Mutating a minibinder against a GATA-type domain-containing protein

The target, a GATA-type domain-containing protein from Phocaeicola massiliensis, or possibly one domain of it: MKTTDEIIDIMHSSESSDNAVLWAGSKFDALSKEEVKSLYQRGKISLEELENHPAFEKMAGDICPKNCPKCGQALAIVKVWGEWNYYLCESCKSAFNYKGLELNPKDKQRISSNLKLV

The starting minibinder: SISISDLRDIIRVVTREIPGLEGEEDVSIVVELVRDLEGRENFVVRVRAANPDIPPTIMIINVERFRKYVASN

Co-folded model of the target and the binder:
Amino acid sequence: MKTTDEIIDIMHSSESSDNAVLWAGSKFDALSKEEVKSLYQRGKISLEELENHPAFEKMAGDICPKNCPKCGQALAIVKVWGEWNYYLCESCKSAFNYKGLELNPKDKQRISSNLKLV
Amino acid sequence: SISISDLRDIIRVVTREIPGLEGEEDVSIVVELVRDLEGRENFVVRVRAANPDIPPTIMIINVERFRKYVASN
Repeated sequence: MKTTDEIIDIMHSSESSDNAVLWAGSKFDALSKEEVKSLYQRGKISLEELENHPAFEKMAGDICPKNCPKCGQALAIVKVWGEWNYYLCESCKSAFNYKGLELNPKDKQRISSNLKLV
Repeated sequence: SISISDLRDIIRVVTREIPGLEGEEDVSIVVELVRDLEGRENFVVRVRAANPDIPPTIMIINVERFRKYVASN
């Protein structure tokens, strides 16, 4: 039995056979929402892979959160030209995408690095 | 530095991307040229309107992509 991390390694490896990649992809698609969030937060999958996972495909469209789900304070709207809106809580130092999903540290830094946050 | 022609084109992009802004009479737009952690230059545009229905917005415009956009128009 392969671990979740091993499944992701197979799915991403250029050395894996086509059949192994298909198998790993099917195992990835069967993961729970919580497992997929954990993989994303740990940087094992991309934001695109998270957003396109079956557990998240049926989420409402642009949720446009007005308030931080952690602390309730108003979110700043950050519009990266050519992308969907992002939402930033300066109090919690958290960021969210247009579906209301929290960004991992790498994606948060990409969005916030231009803003010189405290 | 930011040229006058860049400012004109930046305002056009911002007005297109923020719904409702074009009709507002009291709008503050502040533009800053910033280099991100990957070394890429971006215009950081802070937009505020007196109308409370238009939320404050920060727009990040990559300079290289902006130059290509302007050149194609």

The site comprised a target strand around Ala76 to Val80, the loop residue Trp81 just beyond it, and a short helix and tail from Gln109 to Val118. The binder's third strand paired with the target strand through backbone hydrogen bonds from Ile58 and Ile60. Its two helices contacted Trp81, while Val34, Asn42 and Val44 gathered around Asn114. Throughout, residues numbered above 73 are the target's, and the rest are the binder's.

Nothing was measured experimentally; all structures and binding effects are computational predictions. Each mutant was made from the working design, the best so far, and compared with it.

Let's begin with Arg46→Met, Ile58→Phe, Ile61→Val and Phe66→Trp, which together hurt predicted binding badly. Phe58 kept the strand pairing and added contact with target Ala76 and Val78, and both Val61 and Trp66 still met Trp81. Met46 lost the arginine's faint touch on Leu115, and the binder's first helix let go of Trp81. These modest shifts did not explain so large a drop.

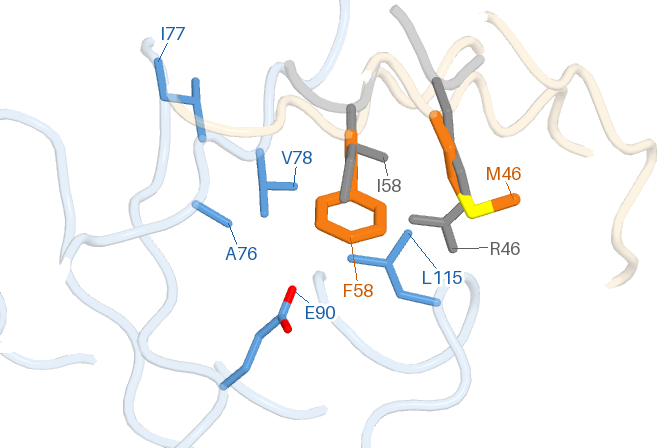
Ile58→Phe and Arg46→Met near target Ala76, Val78 and Leu115, with old side chains gray, new ones orange and target residues blue. These views use one predicted model apiece and draw its polar contacts as dashes; only those that persist from model to model count as bonds in the text.

The predicted affinity of the Asp6→Glu, Pro56→Arg, Thr57→Ile and Ile58→Tyr mutant came out ahead. Where proline had only grazed target Ile77, Arg56 made a backbone hydrogen bond to it and a salt bridge to Glu90. Tyr58 lay against Ala76, Val78 and Leu115 and also hydrogen-bonded to Glu90. Ile57 settled against Ile77 and Lys79, while Glu6 stayed off the interface. Pairing a carboxylate with a positive charge and a hydroxyl plausibly helped, and all four mutations were carried forward.

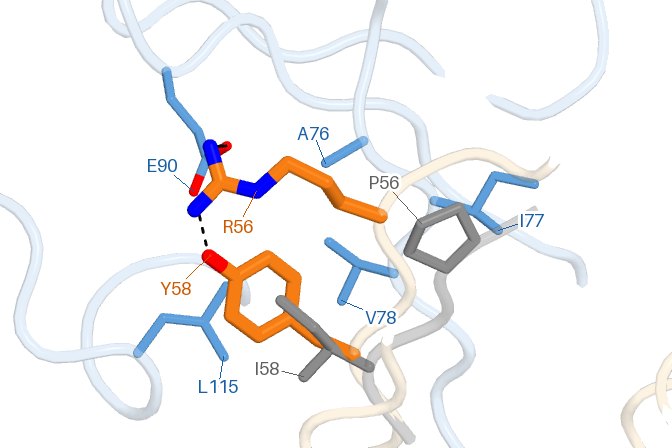
Ile58→Tyr and Pro56→Arg with target Ala76, Ile77, Val78, Glu90 and Leu115.

With Leu37→Phe, Arg46→Tyr, Met59→Tyr and Ile61→Trp, the binder was predicted to perform better still. The clearest change was on the second strand, where Tyr46 replaced a barely engaged arginine, nestled among target Leu115, Leu117 and Val118, and hydrogen-bonded to the backbone of Lys116 and Leu117. A ring with a polar tip seemed well suited to this greasy tail with its available backbone. Phe37 moved from Gln109 and Ser113 to Arg110, Tyr59 kept Lys79 but left Trp81, and Trp61 stayed on Trp81. This became the working design, although its first helix had lost touch with the target.

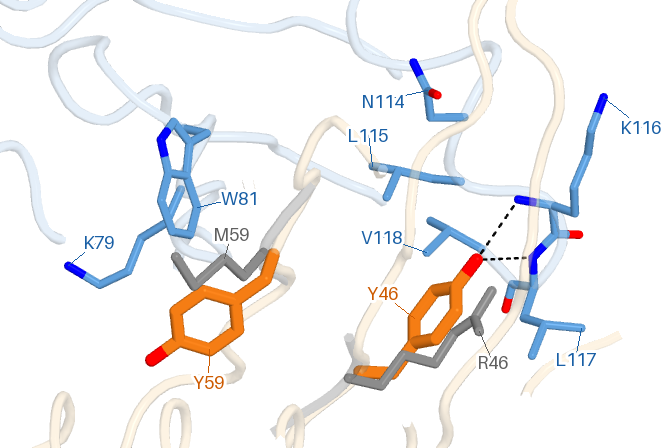
Arg46→Tyr and Met59→Tyr with target Lys79, Trp81 and Asn114 to Val118.

Computed affinity following Pro19→Glu, Tyr58→Ile, Trp61→Ile and Tyr69→Leu turned out lower. Ile58 preserved the strand pairing but gave up target Ala76, Val118 and the hydrogen bond to Glu90, a likely cost. The smaller residues at 61 and 69 still reached Trp81, and position 19 remained out of contact.

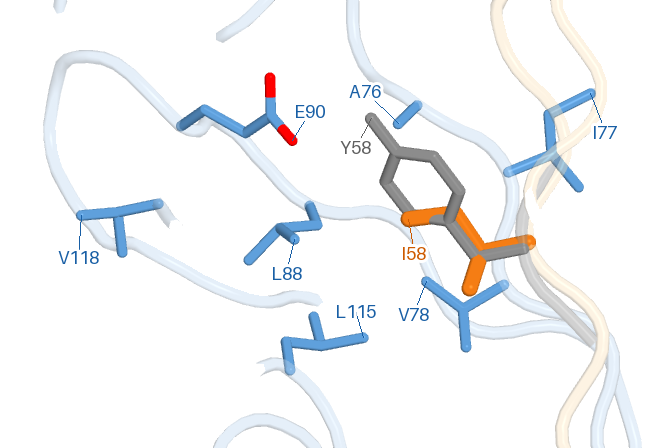
Tyr58→Ile with target Ala76, Val78, Glu90, Leu115 and Val118.

Consider Asn42→Tyr, Tyr46→Arg and Arg65→Lys, which hurt binding in the model. Arg46 made a backbone contact, hydrogen-bonding to target Leu115, but did not replace the ring's packing along the tail. Tyr42 only brushed Asn114, where asparagine had made a hydrogen bond, and Lys65 stayed on Trp81. Either of the first two changes could have been responsible.

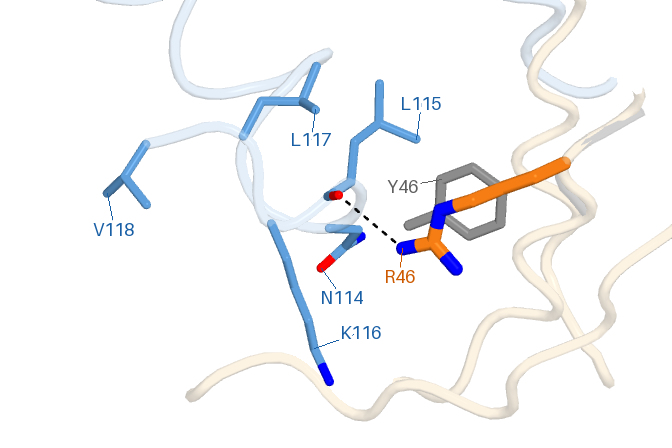
Tyr46→Arg beside target Asn114 to Val118.

The Arg56→Pro, Ile57→Thr, Tyr58→Ile and Tyr59→Met mutant came out far behind in predicted affinity. Restoring these starting residues kept the backbone hydrogen bonds and the contacts with target Lys79, but removed the links from 56 and 58 to Glu90. Binder Arg48 picked up a salt bridge to Glu90, evidently without making up the loss. Strand pairing alone appeared insufficient.

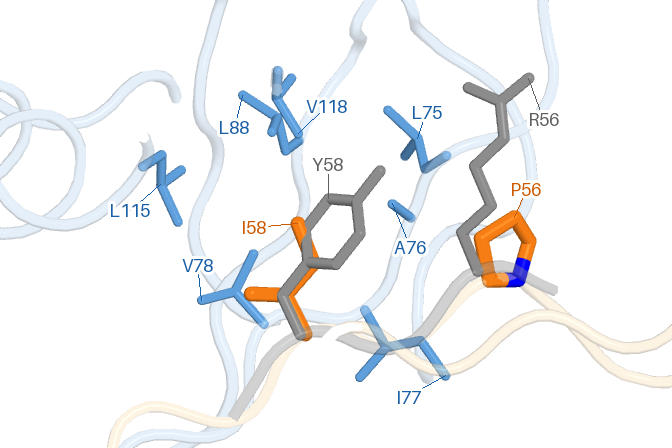
Tyr58→Ile and Arg56→Pro with target Leu75 to Val78, Leu115 and Val118.

The mutant carrying Glu32→Pro, Val44→Phe, Ile60→Arg and Arg65→Tyr was predicted to perform far worse. It could not be placed reliably on the target, so any explanation was guesswork. Ile60 had sat among target Val78, Val80, Ile111, Asn114 and Leu115, a poor home for a charge. Phenylalanine may also have crowded Asn114, and proline may have disrupted the binder's first strand.

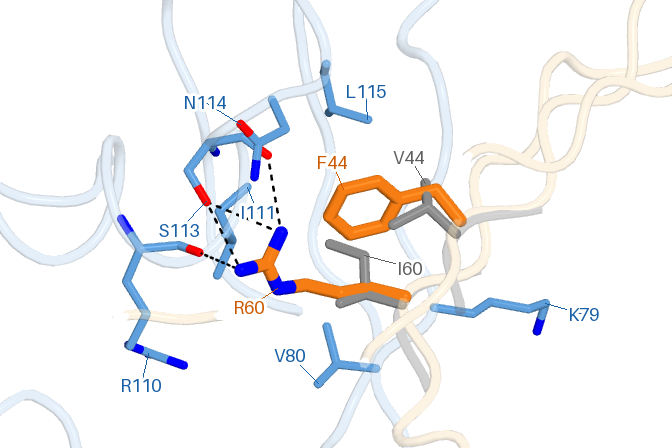
Ile60→Arg and Val44→Phe with target Val80, Ile111, Asn114 and Leu115.

After Val34→Leu, Trp61→Ile and Tyr69→Trp, predicted affinity turned out much lower. Leu34 kept target Asn114 but lost Lys116, and its neighbours Asn42 and Val44 both let go of Asn114, although binder Arg35 gained a backbone hydrogen bond there. The longer side chain may have unsettled this cluster. Ile61 and Trp69 both still touched Trp81.

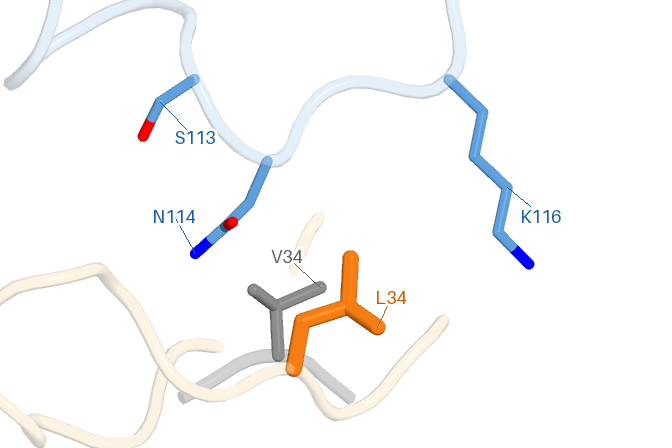
Val34→Leu beside target Ser113, Asn114 and Lys116.

Take Val34→Ser, Tyr46→Leu and Arg56→Ser, a combination predicted to hurt binding. Ser34 gained a hydrogen bond to target Asn114 while losing Lys116. Leu46 merely grazed Leu117, with none of tyrosine's hydrogen bonds, and Ser56 dropped the salt bridge to Glu90, which again passed to Arg48. The losses apparently outweighed the gains.

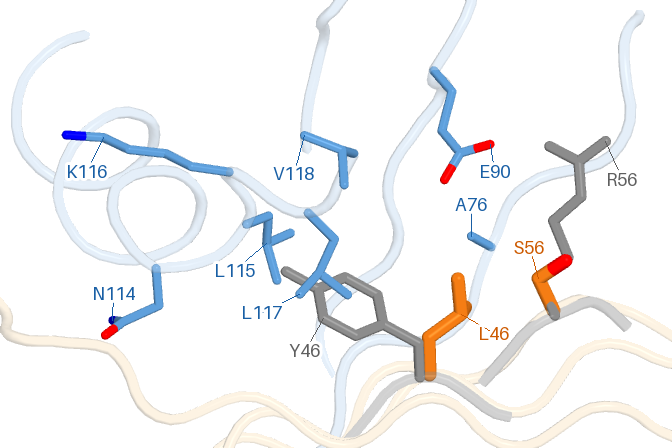
Tyr46→Leu and Arg56→Ser with target Glu90 and Asn114 to Val118.

Set against the working design, the Arg56→Val, Tyr59→Asp and Ile60→Met mutant came out far behind in computed affinity. Met60 kept its backbone hydrogen bonds but lost all of isoleucine's hydrophobic partners, suggesting that shape mattered here as well as greasiness. Val56 traded the salt bridge for contact with target Ala76. Asp59 stayed by Lys79 and hydrogen-bonded to the Gly82 backbone, but Asn42 and Val44 slipped off Asn114.

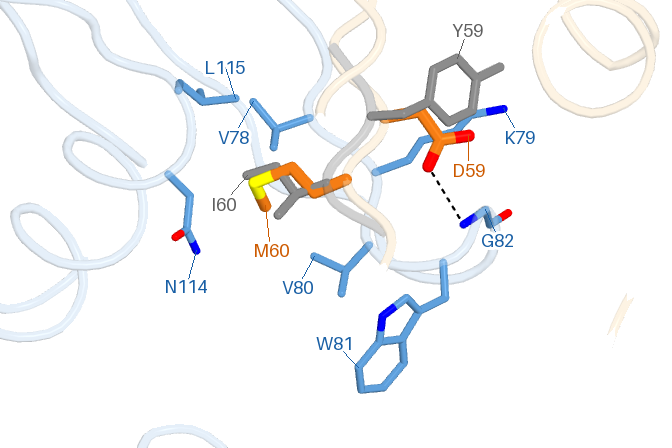
Ile60→Met and Tyr59→Asp with target Val78 to Gly82, Asn114 and Leu115.

With Phe37→Arg, Arg56→Phe, Ile57→Ser and Tyr58→Asp, the binder was predicted to perform far worse. No trustworthy model of the complex emerged. Removing the positive charge at 56 and putting a negative one at 58 would be expected to turn attraction to target Glu90 into repulsion, and Arg37 may have been unwelcome near Arg110.

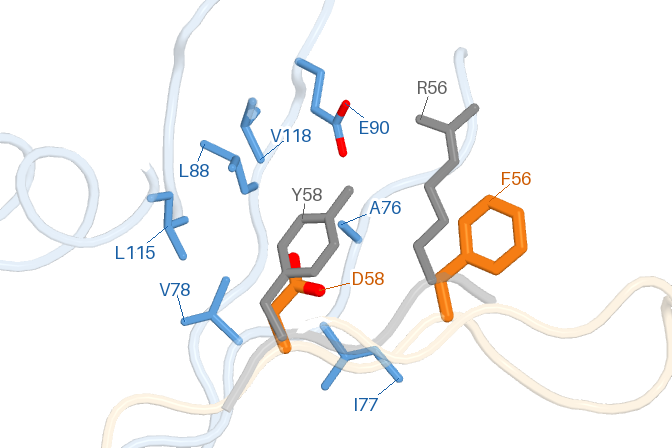
Tyr58→Asp and Arg56→Phe, laid onto the earlier design's pose, with target Ala76 to Val78, Glu90 and Leu115.

Modelled affinity following Phe37→Gln, Arg48→Pro and Tyr69→Arg was much lower. Gln37 left target Arg110 for hydrogen bonds with Gln109 and Ser113, and Arg69 kept Trp81, so neither looked harmful. Arg48 had hardly touched the target, but a proline there may have distorted the second strand; nearby Tyr46 did lose Leu115 and its hydrogen bond to Lys116.

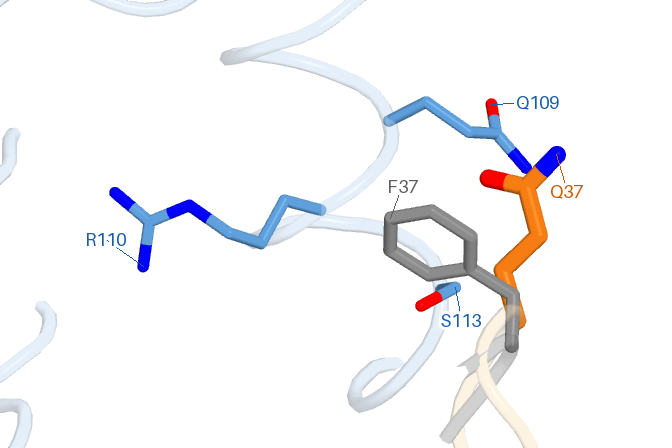
Phe37→Gln with target Gln109, Arg110 and Ser113.

Now for Glu32→Leu, Arg56→His, Tyr58→Leu and Phe66→His, which hurt predicted binding severely. His56 hydrogen-bonded to target Glu90 but made no salt bridge, and Leu58 lost Glu90, Ala76 and Val118. His66 came away from Trp81, while Leu32 shifted from Lys116 to Leu117. With several patches weakened together, no one mutation could be blamed.

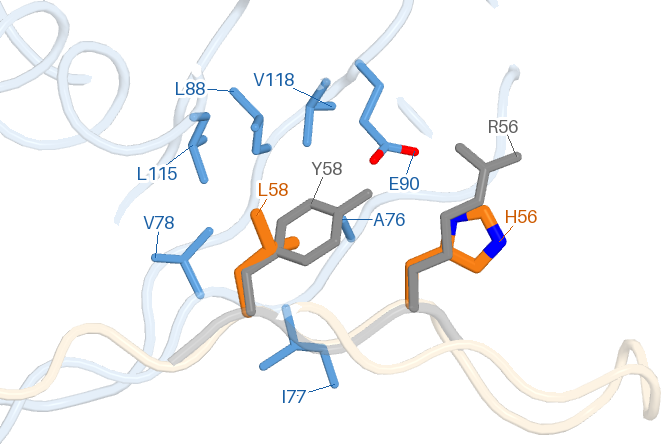
Tyr58→Leu and Arg56→His with target Ala76 to Val78, Glu90, Leu115 and Val118.

The predicted affinity of the Tyr46→Leu, Arg56→Leu, Tyr58→Trp and Tyr69→Phe mutant came out behind. Trp58 covered target Val78, Leu115 and Val118, but neither it nor Leu56 engaged Glu90. Leu46 made no lasting contact with the tail, and Phe69 stayed on Trp81. Hydrophobic bulk seemed a poor substitute for the lost polar interactions.

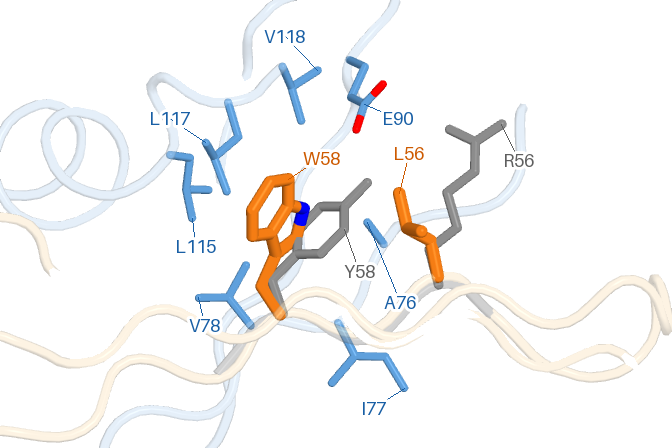
Tyr58→Trp and Arg56→Leu with target Ala76, Val78, Glu90, Leu115 and Val118.

The Glu32→Tyr, Tyr46→Trp, Ile60→Leu and Arg65→Asn mutant was predicted to perform worse than the working design. Leu60 kept the strand pairing, but of isoleucine's packing partners it retained only target Val80. Trp46 failed to hold the tail, and Asn42 and Val44 lost Asn114. Tyr32 added hydrogen bonds to the Asn114 and Leu115 backbone and Asn65 kept Trp81, apparently without compensating.

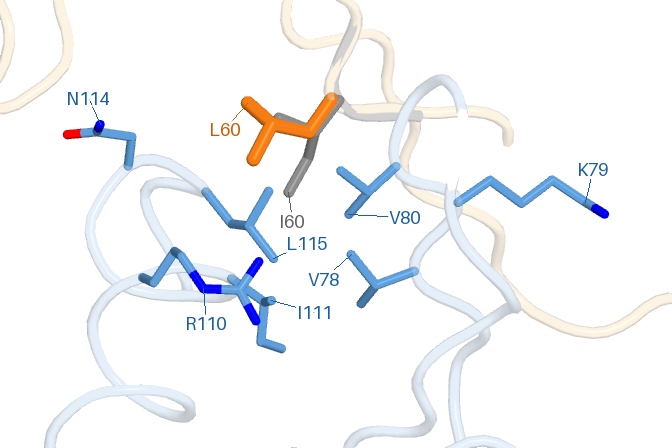
Ile60→Leu among target Val78, Val80, Ile111, Asn114 and Leu115.

Predicted affinity following Glu25→Pro, Val30→Leu and Phe37→Leu turned out higher. Leu30, on the first strand, reached properly onto target Leu117, which valine had only skimmed, adding hydrophobic cover to the tail. Leu37 left Arg110 and recovered its original contacts with Gln109 and Ser113. Pro25 made no lasting target contact, though it may have stiffened its loop. All three were carried forward, their separate contributions unknown.

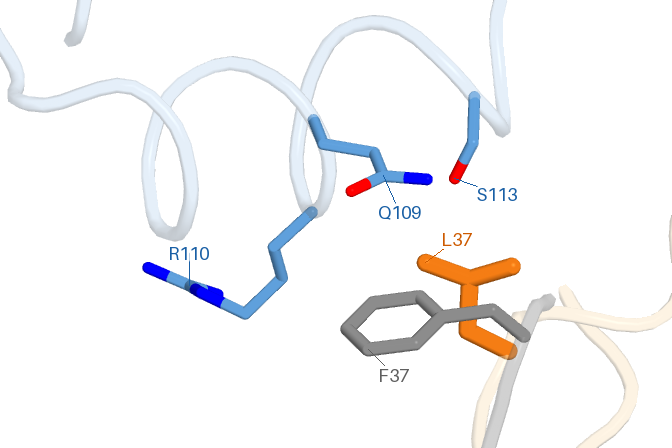
Phe37→Leu with target Gln109, Arg110 and Ser113.

Let's turn to Leu37→His, Arg56→Tyr, Ile60→Asn and Phe66→Leu, which greatly hurt binding in the prediction. The placement of this mutant was too uncertain to read contacts from. Putting a polar amide among target Val78, Val80 and Leu115, and removing the charge that paired with Glu90, were both plausible causes.

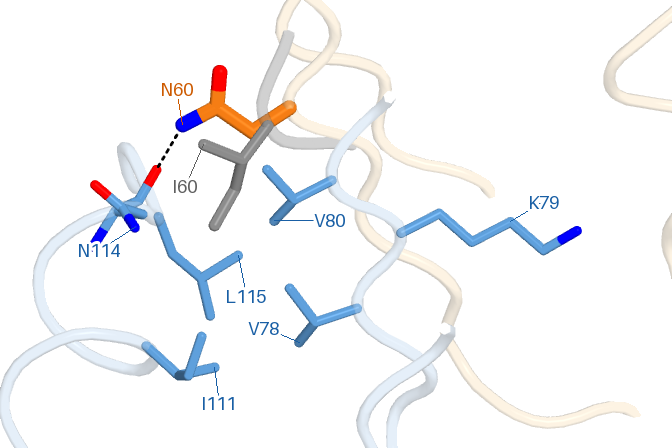
Ile60→Asn among target Val78, Val80, Ile111, Asn114 and Leu115.

In computed affinity, the Val34→Ala, Arg56→Leu and Ile60→Asp mutant came out far behind. Asp60 hydrogen-bonded to target Asn114, but lost the hydrophobic contacts and the backbone bond to Trp81, while Asn42 lost its own bond to Asn114. Leu56 gave up Glu90, and Ala34 no longer reached Lys116. A carboxylate was probably costly in such nonpolar surroundings.

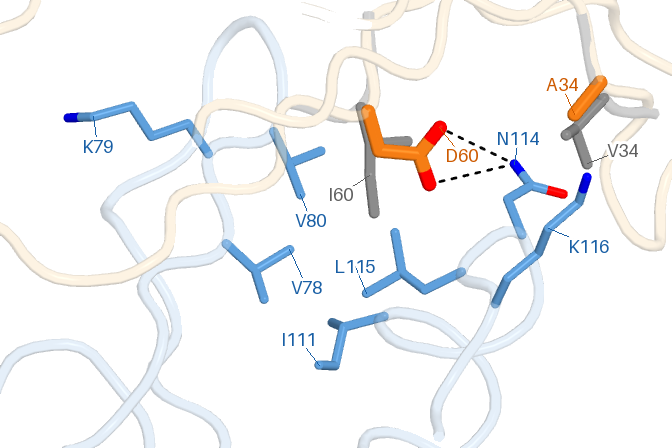
Ile60→Asp and Val34→Ala with target Val78, Val80 and Asn114 to Lys116.

With Leu30→Phe, Leu37→Asn, Tyr46→Phe and Trp61→Phe, the binder was predicted to perform worse. Phe46, lacking only tyrosine's hydroxyl, lost steady contact with the target's tail, which suggested that the hydrogen bonds had held the ring in place. Phe30 also lost Leu117, however, so the effect was not isolated. Asn37 kept Gln109 and Ser113, adding a backbone hydrogen bond to the latter, Phe61 kept Trp81, and binder Glu32 gained a salt bridge to Lys116.

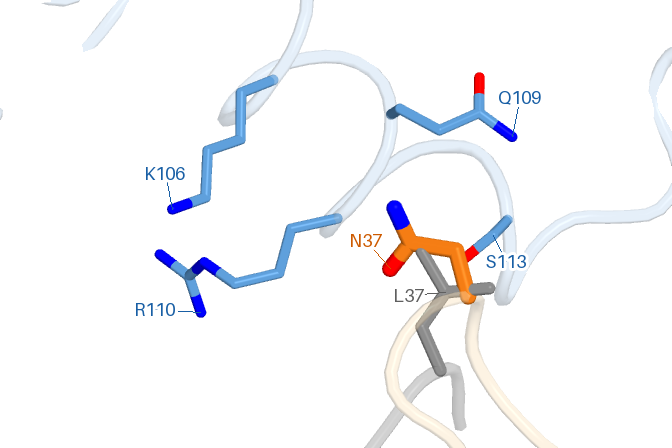
Leu37→Asn with target Gln109, Arg110 and Ser113.

The best design overall was therefore the one completed by Glu25→Pro, Val30→Leu and Phe37→Leu. It also carried Asp6→Glu, Arg46→Tyr, Pro56→Arg, Thr57→Ile, Ile58→Tyr, Met59→Tyr and Ile61→Trp. Its interface was modelled confidently, and it was predicted to bind far better than the starting design.

Its sequence: SISISELRDIIRVVTREIPGLEGEPDVSILVELVRDLEGRENFVVYVRAANPDIPRIYYIWNVERFRKYVASN

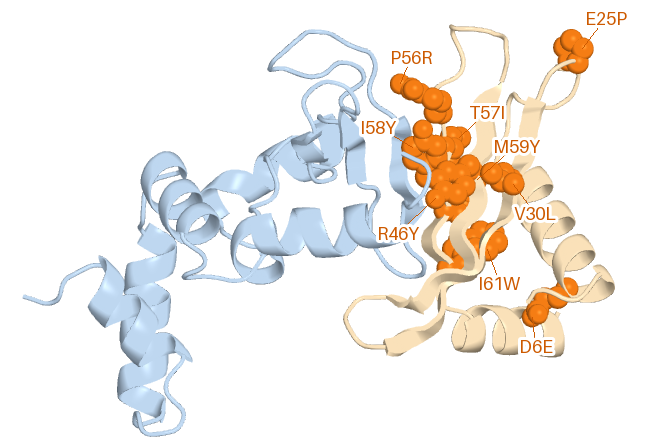
The whole final complex, with the target pale blue, the binder pale orange and side chains that differ from the start as orange spheres.

What the predictions favored, allowing that mutations always came in groups, was a binder strand paired with target Ile77, Lys79 and Trp81 and fitted with particular side chains. Position 60 wanted isoleucine against Val78, Val80 and Leu115; every mutant that replaced it fell behind, even with leucine or methionine. Target Glu90 was best served by arginine at 56 together with tyrosine at 58, whose ring also covered nearby hydrophobic residues. The target's tail favored tyrosine at 46, combining packing with hydrogen bonds to the backbone, and leucine at 30 against Leu117.

Around Asn114, the predictions favored keeping Val34, Asn42 and Val44, with Leu37 against Gln109 and Ser113. Ile57 and Tyr59 covered Lys79, and Trp61, Arg65, Phe66 and Tyr69 surrounded Trp81, though many side chains could touch that ring and the preferences there were less clear. The things to avoid were polar or charged residues at 60, an acid near Glu90, proline within the binder's strands, and exchanging either key tyrosine, at 46 or 58, for a side chain that offered only bulk.